Mutating a minibinder against a bacterial protein-tyrosine-phosphatase

The target was a bacterial protein-tyrosine-phosphatase.

Target sequence: MIRVLFICHGNICRSPMAEFIFKDMVSKQGLSDRFYIASAATSTEEIWNGIGNPVYPPAREELAKHGIDCKGKRAVQLTKADYDKYDYILGMDHWNLKNMLRILKSDPEDKVKLLLDYSDDPRDIADPWYTGGFDVTYSDVVEGCEAFLEYLKDKKKL

Starting binder sequence: SLTDLEQLLQIHRERVREAIRAIRREPGGGEAAVRRFLERARRHRAWKVEQLREKEAAEREARQ

The predicted pose of the binder on its target:
């Protein structure tokens, strides 16, 4: 079982998109039983009294254009305890990495990386809340998830 | 702690700078880009208020 945690600032746009895109990707390849896939936030701003907000409607709508359902997902906070629950903890941008390390304190097993670091073009995935570009975010996340899955196959972890 | 507060303030400043960069990158720039950004921010805020009201209503229902 490979355990993957996607991280972004609020857990309402980029990281839920990554979670459900990757779930869909592994499902279409018959690999769902090989993975445990989740996502979480570095900030509590989308979480009230222990209950997170659902996926932000423009992100949900972008997923729906591609036949991907995210019903039931709510924002949750990354905690230090999550470090031992996952094999890969993947941020969307460098601000995510900085905040992930603040919460996790250290990364002795080298689990914390950018999603697009697995690609041929390492870079940040821009926050669509600022850019308005949910389609661009979708494409960037697909690029990263495809590269990550290929990496796992190449390293024979699958 | 004071270190935790400093880090939070840094994050807020950086989010403001990213918002400004995003506005400058939009087609047309200037006033139109600012209006589009503010409309996105307004829609997000309205949605968060709606989510809060739904959670409060659900919480009241659960207590009864």
């Amino acid at each position: 079982m490979i355990r993957v945690l996607f991280i972004c600032h609020g857990n309402i746009c980029r990281s839920p998109m990554a979670e459900f895109i990757f779930k869909d990707m592994v499902s279409k390849q018959g690999l769902s039983d090989r993975f445990y896939i989740a996502s979480a936030a570095t900030s509590t701003e989308e979480i009230w009294n222990g209950i997170g907000n659902p996926v932000y409607p423009p992100a949900r709508e972008e997923l729906a254009k591609h036949g991907i359902d995210c019903k039931g997902k709510r924002a949750v906070q990354l905690t230090k305890a999550d470090y031992d629950k996952y094999d890969y903890i993947l941020g969307m941008d460098h601000w995510n990495l900085k905040n992930m390390l603040r919460i996790l304190k250290s990364d002795p097993e080298d689990k914390v990386k950018l999603l697009l670091d697995y690609s041929d073009d390492p870079r940040d995935i821009a926050d669509p809340w600022y850019t308005g570009g949910f389609d661009v975010t979708y494409s960037d996340v697909v690029e990263g998830c495809e590269a990550f899955l290929e990496y796992l196959k190449d390293k024979k972890k699958l | 702690s004071l270190t935790d507060l400093e880090q939070l303030l840094q994050i807020h400043r950086e989010r403001v700078r990213e918002a400004i960069r995003a506005i400058r990158r939009e087609p047309g720039g200037g006033e139109a880009a600012v209006r589009r950004f503010l409309e996105r921010a307004r829609r997000h805020r309205a949605w968060k208020v709606e989510q809060l009201r739904e959670k409060e209503a659900a919480e009241r229902e659960a207590r009864q």

All structures and binding outcomes described here were predicted by computation, and none was measured in an experiment.

Trial 1. R40K changed an arginine on the binder's second helix that hydrogen-bonded to the backbone of target Tyr130 and lay against Gly132. The score was essentially unchanged, and the starting design remained the parent sequence. Lysine kept the hydrogen bond, which may explain the tolerance, although the Gly132 contact disappeared and binder Glu18 no longer touched target Tyr130.

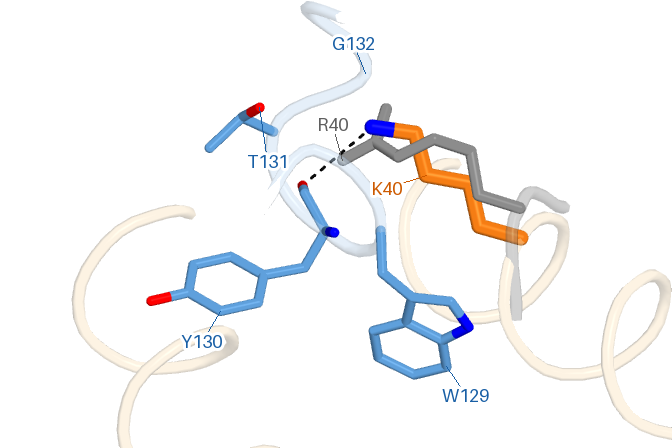
R40K beside target Trp129, Tyr130 and Gly132, with the old side chain in gray, the new one in orange and target residues in blue. Each close-up shows one of several predicted models, with close polar atoms joined by dashes; the discussion ignores those that don't recur across predictions.

Trial 2. Q51R+L52V altered neighbors on the second helix: Gln51 rested on target Asn53 and Pro54, and Leu52 on target Trp48. The pair was superior by the score and became the parent sequence. Both new side chains kept those partners, while on the first helix binder Asp4, Leu8 and Ile11 picked up target Lys105, Arg102 and Lys98, respectively. A shift in seating may have helped, but neither mutation could be credited alone.

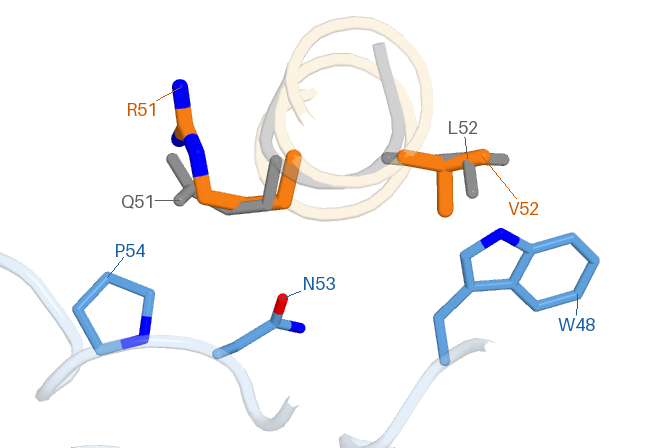
Q51R+L52V with target Trp48, Asn53 and Pro54.

Trial 3. I11R+R40W+V52I replaced Ile11, which touched target Lys98 and Asn99, Arg40, which bonded to the target's Tyr130 backbone, and Val52, which met target Trp48. By the score this variant was far inferior, and it was dropped. It could not be placed reliably on the target. A bulky tryptophan may have suited the arginine's polar site poorly, though the other mutations could also have been responsible.

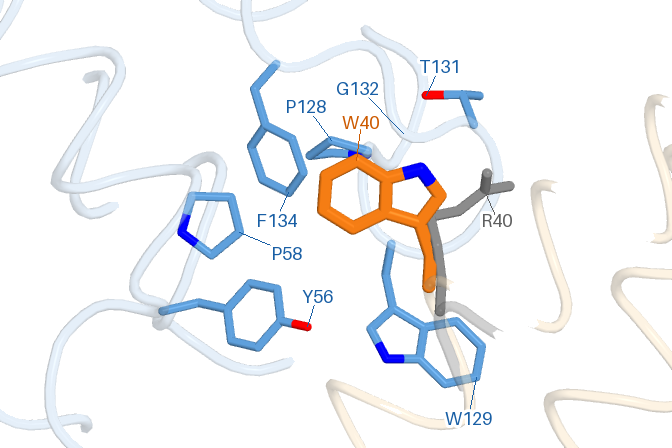
R40W among target Tyr56, Pro128, Trp129, Gly132 and Phe134.

Trial 4. R15I exchanged a first-helix arginine that lay against target His9 and Trp95 and formed a salt bridge with Asp127, close to the like charge of target Arg14. The result was inferior by the score, so Arg15 stayed. No dependable binding geometry emerged. A short, branched hydrocarbon probably could not stand in for a long side chain that reached an acidic partner.

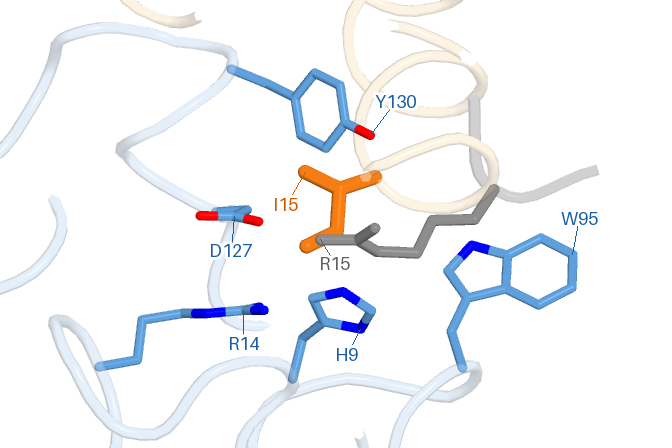
R15I laid onto the parent's pose, near target His9, Arg14, Trp95 and Asp127.

Trial 5. K48N shortened a lysine that made a salt bridge with target Glu46 and a hydrogen bond to the backbone of Glu45. It proved far inferior to the parent sequence by the score, and the binder's position became uncertain. Asparagine itself, a poor helix former with a short amide side chain, may have fitted badly here. The trial did not establish that the salt bridge was required.

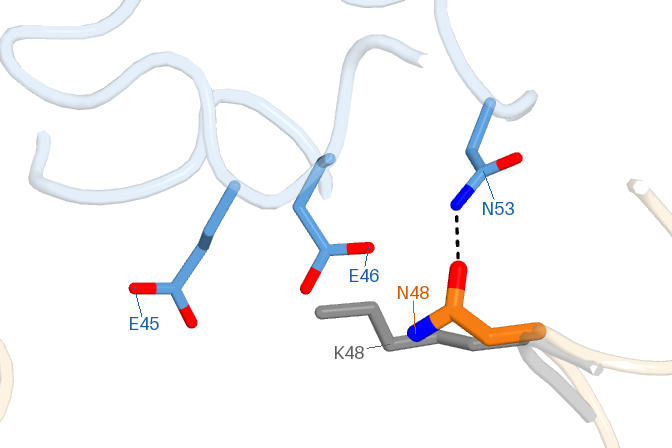
K48N next to target Glu45, Glu46 and Asn53.

Trial 6. K55D reversed the charge of a lysine that lay across target Trp48 and Ile51, hydrogen-bonding to the Ile51 backbone and to Asn53. The score marked it as inferior, and it was not kept. The prediction gave no trustworthy complex. Plausibly, a carboxylate was unwelcome beside these nonpolar side chains and the nearby target Glu46.

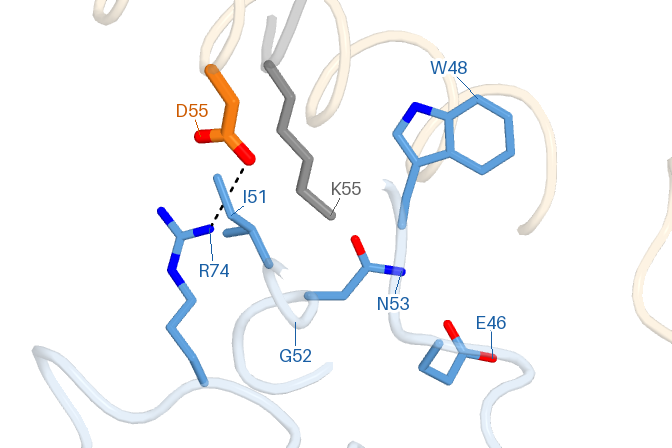
K55D with target Glu46, Trp48, Ile51 and Asn53.

Trial 7. W47Y put a smaller aromatic in place of the tryptophan that covered target Asn53, Pro54, Tyr56 and Pro57. This was far inferior by the score, and Trp47 was retained. With tyrosine, the binder had no well-defined placement. The broad indole likely covered the target's proline and tyrosine rings in a way that a phenol could not.

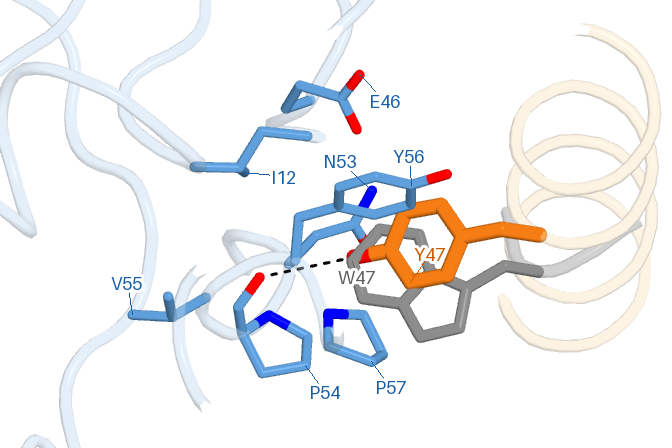
W47Y facing target Asn53, Pro54, Tyr56 and Pro57.

Trial 8. In E18K+I23W+E59Y, the outgoing Glu18 had hydrogen-bonded to target His94 and Trp95, Ile23 had no consistent partner, and Glu59 only grazed target Asn49. The combination came out inferior by the score and was set aside. Its docking was too uncertain to read. Charge reversal at binder position 18 was one possible cause, inseparable from the added aromatic bulk.

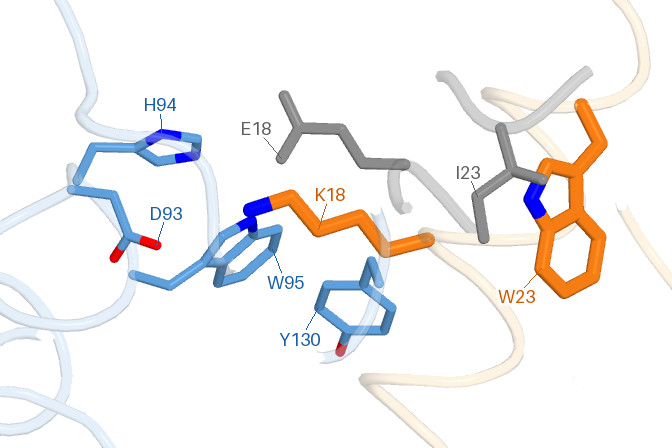
E18K+I23W with target Asp93, His94, Trp95 and Tyr130.

Trial 9. H44F replaced a histidine that sat among target Ile12, Tyr56 and Trp129, with hydrogen bonds from its side chain to Glu46 and Trp129 and from its backbone to Tyr56. Phenylalanine was superior by the score and entered the parent sequence. It kept the packing without the hydrogen bonds, suggesting that this largely hydrophobic pocket preferred a nonpolar ring. The first helix also changed partners: it left target Lys98, Arg102 and Lys105, binder Asp4 and Leu8 met target Trp48, and binder Arg15 paired with target Glu45.

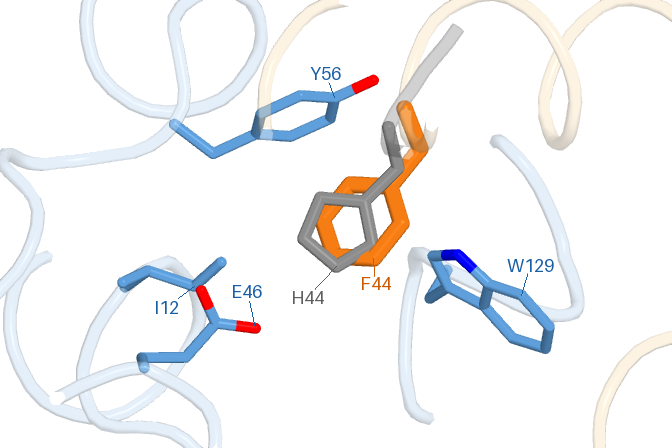
H44F among target Ile12, Glu46, Tyr56 and Trp129.

Trial 10. R15K changed the arginine that now bridged to target Glu45 and leaned on Trp129. Although the charge was conserved, the variant was far inferior by the score and was discarded. Lys15 paired instead with target Asp93 and Asp127, touching Tyr130 and approaching the positive Arg14. Binder Ile11 and His12 gained target Trp95 and Tyr130, but binder Asp4, Leu8 and Val52 all lost target Trp48. That loss probably outweighed the new salt bridges.

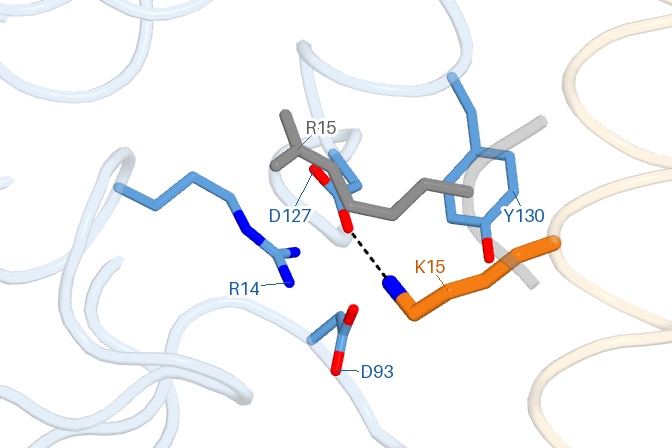
R15K with the old binder laid onto the new pose, near target Arg14, Asp93, Asp127 and Tyr130.

Trial 11. R40Q+W47L+E59N changed Arg40, at target Tyr130 and Gly132, Trp47, spread over target Ile12, Asn53, Pro54, Tyr56 and Pro57, and Glu59, at the edge of target Asn49. By the score it was far inferior, leaving the parent sequence as it was. No convincing complex was predicted. Losing the indole was a likely contributor, given trial 7, but its effect was not isolated here.

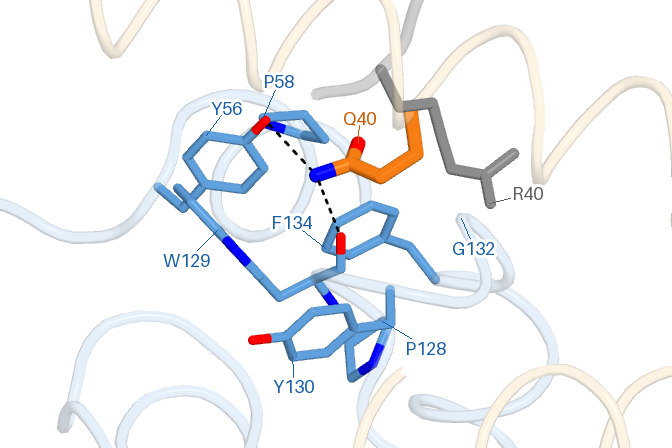
R40Q near target Tyr56, Trp129, Tyr130 and Gly132.

Trial 12. D4N+K55A+A62R involved Asp4, which touched target Trp48, Lys55, which engaged target Trp48, Ile51 and Asn53, and Ala62, which had no lasting contact. The set was superior by the score and was carried forward. Asn4 stayed on target Trp48 and added a hydrogen bond to Asn49, Ala55 kept only target Trp48, and Arg62 brushed target Asn49 and Ile51. Binder Lys48 stopped packing against target Glu46 but kept its salt bridge. The hydrogen bonds of binder Lys55 thus seemed dispensable, though the source of the gain was unresolved.

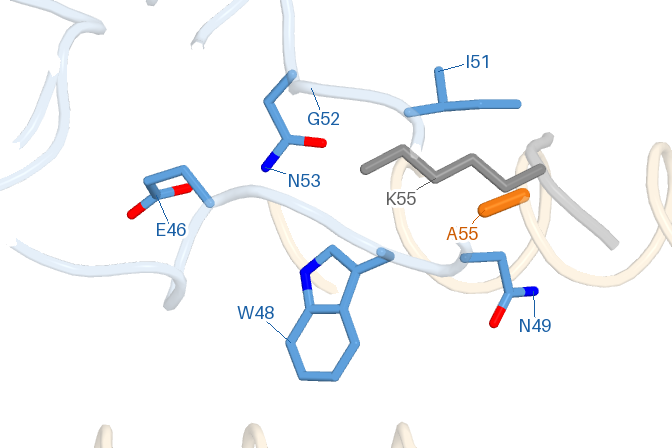
K55A beside target Trp48, Asn49, Ile51 and Asn53.

Trial 13. N4L+L8N+R15V changed the first helix, where Asn4 and Leu8 lay on target Trp48, Asn4 also bonded to target Asn49, and Arg15 engaged target Glu45 and Trp129. The variant was rejected as far inferior by the score. Leu4 kept target Trp48 without the hydrogen bond, Asn8 only skimmed target Glu45, and Val15 met target Trp129 and Tyr130. The lost polar links and the lost leucine packing at binder position 8 could each have mattered.

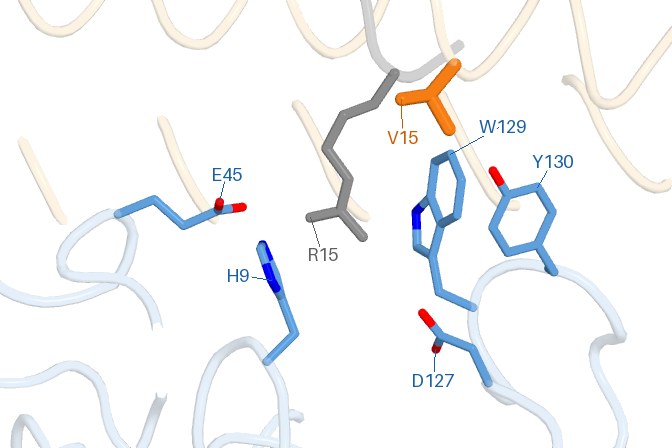
R15V with target Glu45, Asp127, Trp129 and Tyr130.

Trial 14. R15M+F37V+F44P altered binder residues surrounding target Trp129. Arg15 also paired with target Glu45, Phe37 touched target Tyr130, and Phe44 touched target Ile12 and Tyr56. The score placed the variant far inferior to the parent sequence, and its orientation on the target was unresolved. Proline may have distorted the second helix, since it cannot donate a backbone hydrogen bond, but a charge and aromatic surface were removed as well.

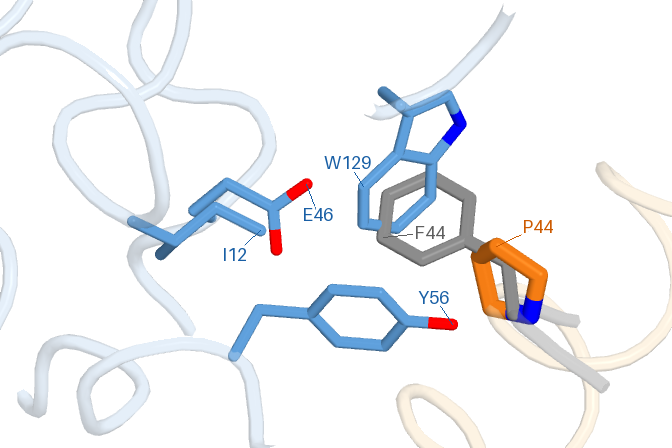
F44P among target Ile12, Glu46, Tyr56 and Trp129.

Trial 15. W47I+R62Q replaced the tryptophan on the patch around target Pro54 and Tyr56, along with an arginine in glancing contact with target Asn49 and Ile51. Far inferior by the score, the pair was not adopted. There was no reliable pose to inspect. As with tyrosine and leucine, isoleucine probably offered too little flat surface, although a contribution from R62Q could not be excluded.

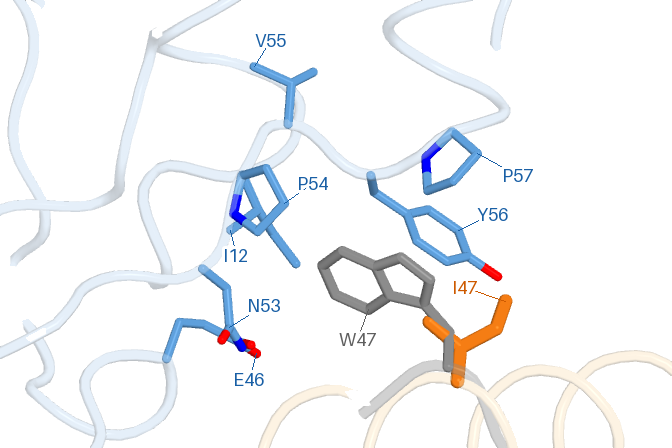
W47I laid onto the parent's pose, with target Ile12, Asn53, Pro54, Tyr56 and Pro57.

Trial 16. V16N put an amide where the binder's valine rested against target Trp129. It was inferior by the score, so valine remained. Asn16 hardly reached that tryptophan, and binder Phe37 lost target Tyr130. The target's indole appeared to favor a nonpolar neighbor at this spot.

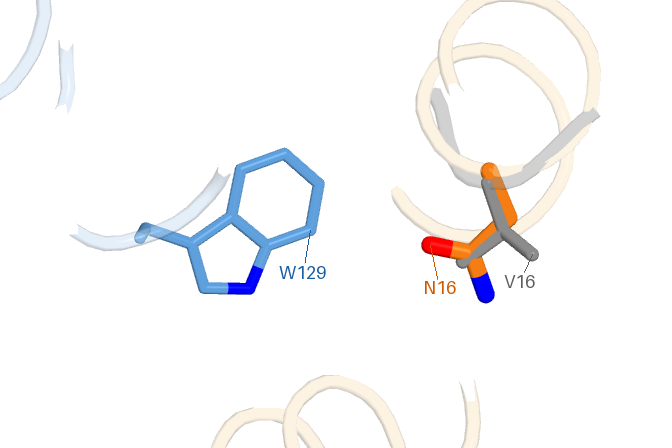
V16N beside target Trp129.

Trial 17. W47M substituted a flexible, nonpolar chain for the indole lying on target Ile12, Asn53, Pro54, Tyr56 and Pro57. Methionine was far inferior by the score, and the parent sequence stood. Once again the binder could not be positioned with confidence. Taken with the other replacements at this position, the result suggested that hydrophobicity was not enough and that tryptophan's size and shape mattered.

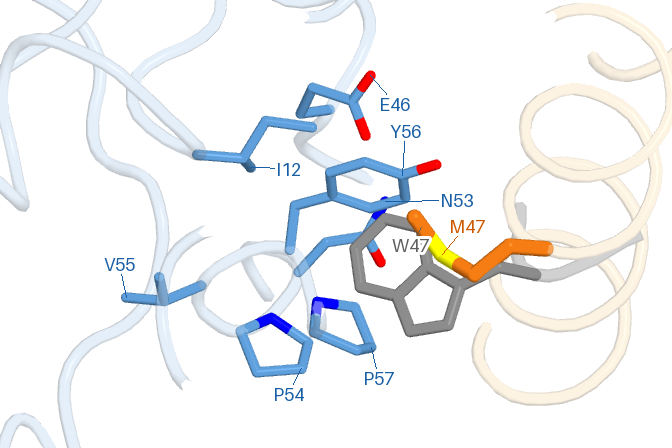
W47M facing target Ile12, Asn53, Pro54, Tyr56 and Pro57.

Trial 18. F44M+R51Q+V52S changed Phe44, among target Ile12, Tyr56 and Trp129, Arg51, on target Asn53 and Pro54, and Val52, on target Trp48. This set was inferior by the score and went no further. Met44 lost target Ile12 but kept the aromatics, adding a backbone hydrogen bond to Tyr56. Gln51 and Ser52 kept their predecessors' partners, and the serine's backbone bonded to target Trp48. Less complete nonpolar packing may have cost more than those bonds returned.

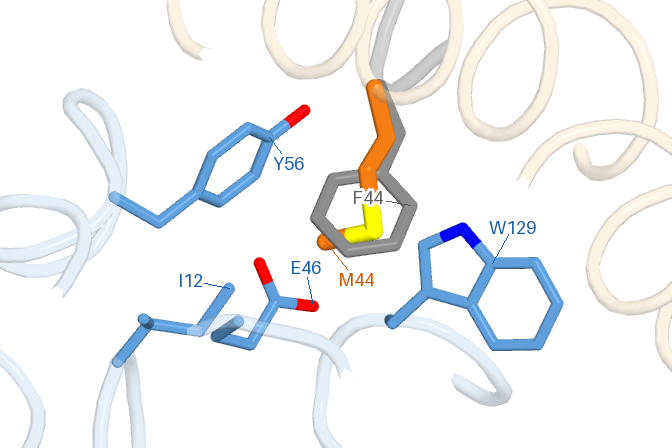
F44M with target Ile12, Glu46, Tyr56 and Trp129.

Trial 19. K48S removed the lysine whose remaining contact was a salt bridge with target Glu46. By the score serine was superior, and it was kept. Ser48 had no persistent target contact, but on the first helix Ala19 gained target Trp129, while Ala22 and the backbone of Ile23 engaged target Tyr130, which binder Phe37 lost. The small side chain may have let the binder settle differently. The local contacts did not explain the contrast with K48N, which had been tried in an earlier parent sequence.

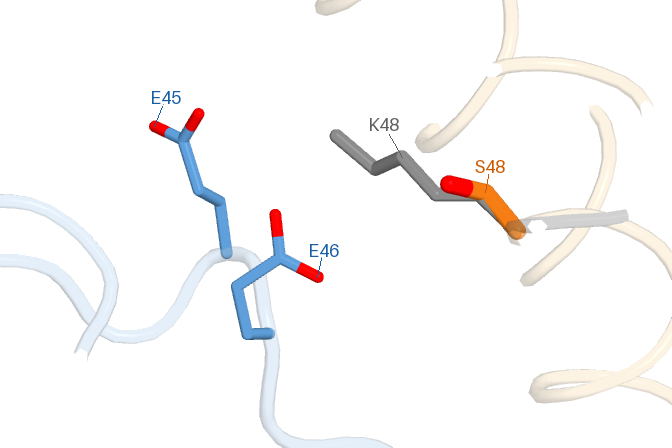
K48S next to target Glu45 and Glu46.

The best design was the one from trial 19, carrying D4N+H44F+K48S+Q51R+L52V+K55A+A62R. It was far superior to the starting design by the score, and its interface was predicted with confidence.

Final binder sequence: SLTNLEQLLQIHRERVREAIRAIRREPGGGEAAVRRFLERARRFRAWSVERVREAEAAERERRQ

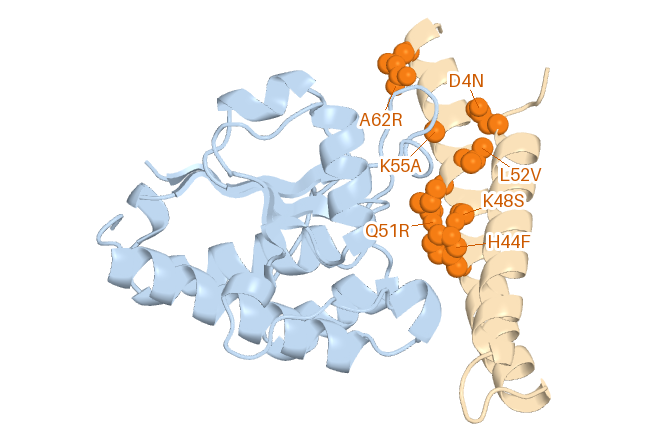
The whole final complex, with the target in pale blue, the binder in pale orange and side chains that differ from the start as orange spheres.

The predictions favored an aromatic center on the binder's second helix: Trp47 over target Ile12, Asn53, Pro54, Tyr56 and Pro57, and Phe44, in preference to histidine, among target Ile12, Tyr56 and Trp129. On the first helix they favored arginine at position 15, which finally lay on target Trp129 and paired with Glu45 and Asp127, and valine over asparagine at position 16. Around this center, binder Asn4, Leu8, Val52 and Ala55 gathered on target Trp48, while binder Ala19, Ala22, Ile23 and Phe37 covered target Trp129 and Tyr130, although these were not tested singly. Binder position 40 accepted arginine or lysine as a donor to the target's Tyr130 backbone, and serine at 48 and alanine at 55 served in place of lysines in the later designs.

For predicted binding, the clearest things to avoid were replacing binder Trp47 or Arg15, even conservatively, and placing asparagine at binder position 16 or 48 or aspartate at 55. Proline at 44 was also suspect, though it was tried only in combination. Overall, the predictions appeared to favor close coverage of the target's aromatic and proline rings over simply adding hydrogen bonds or salt bridges.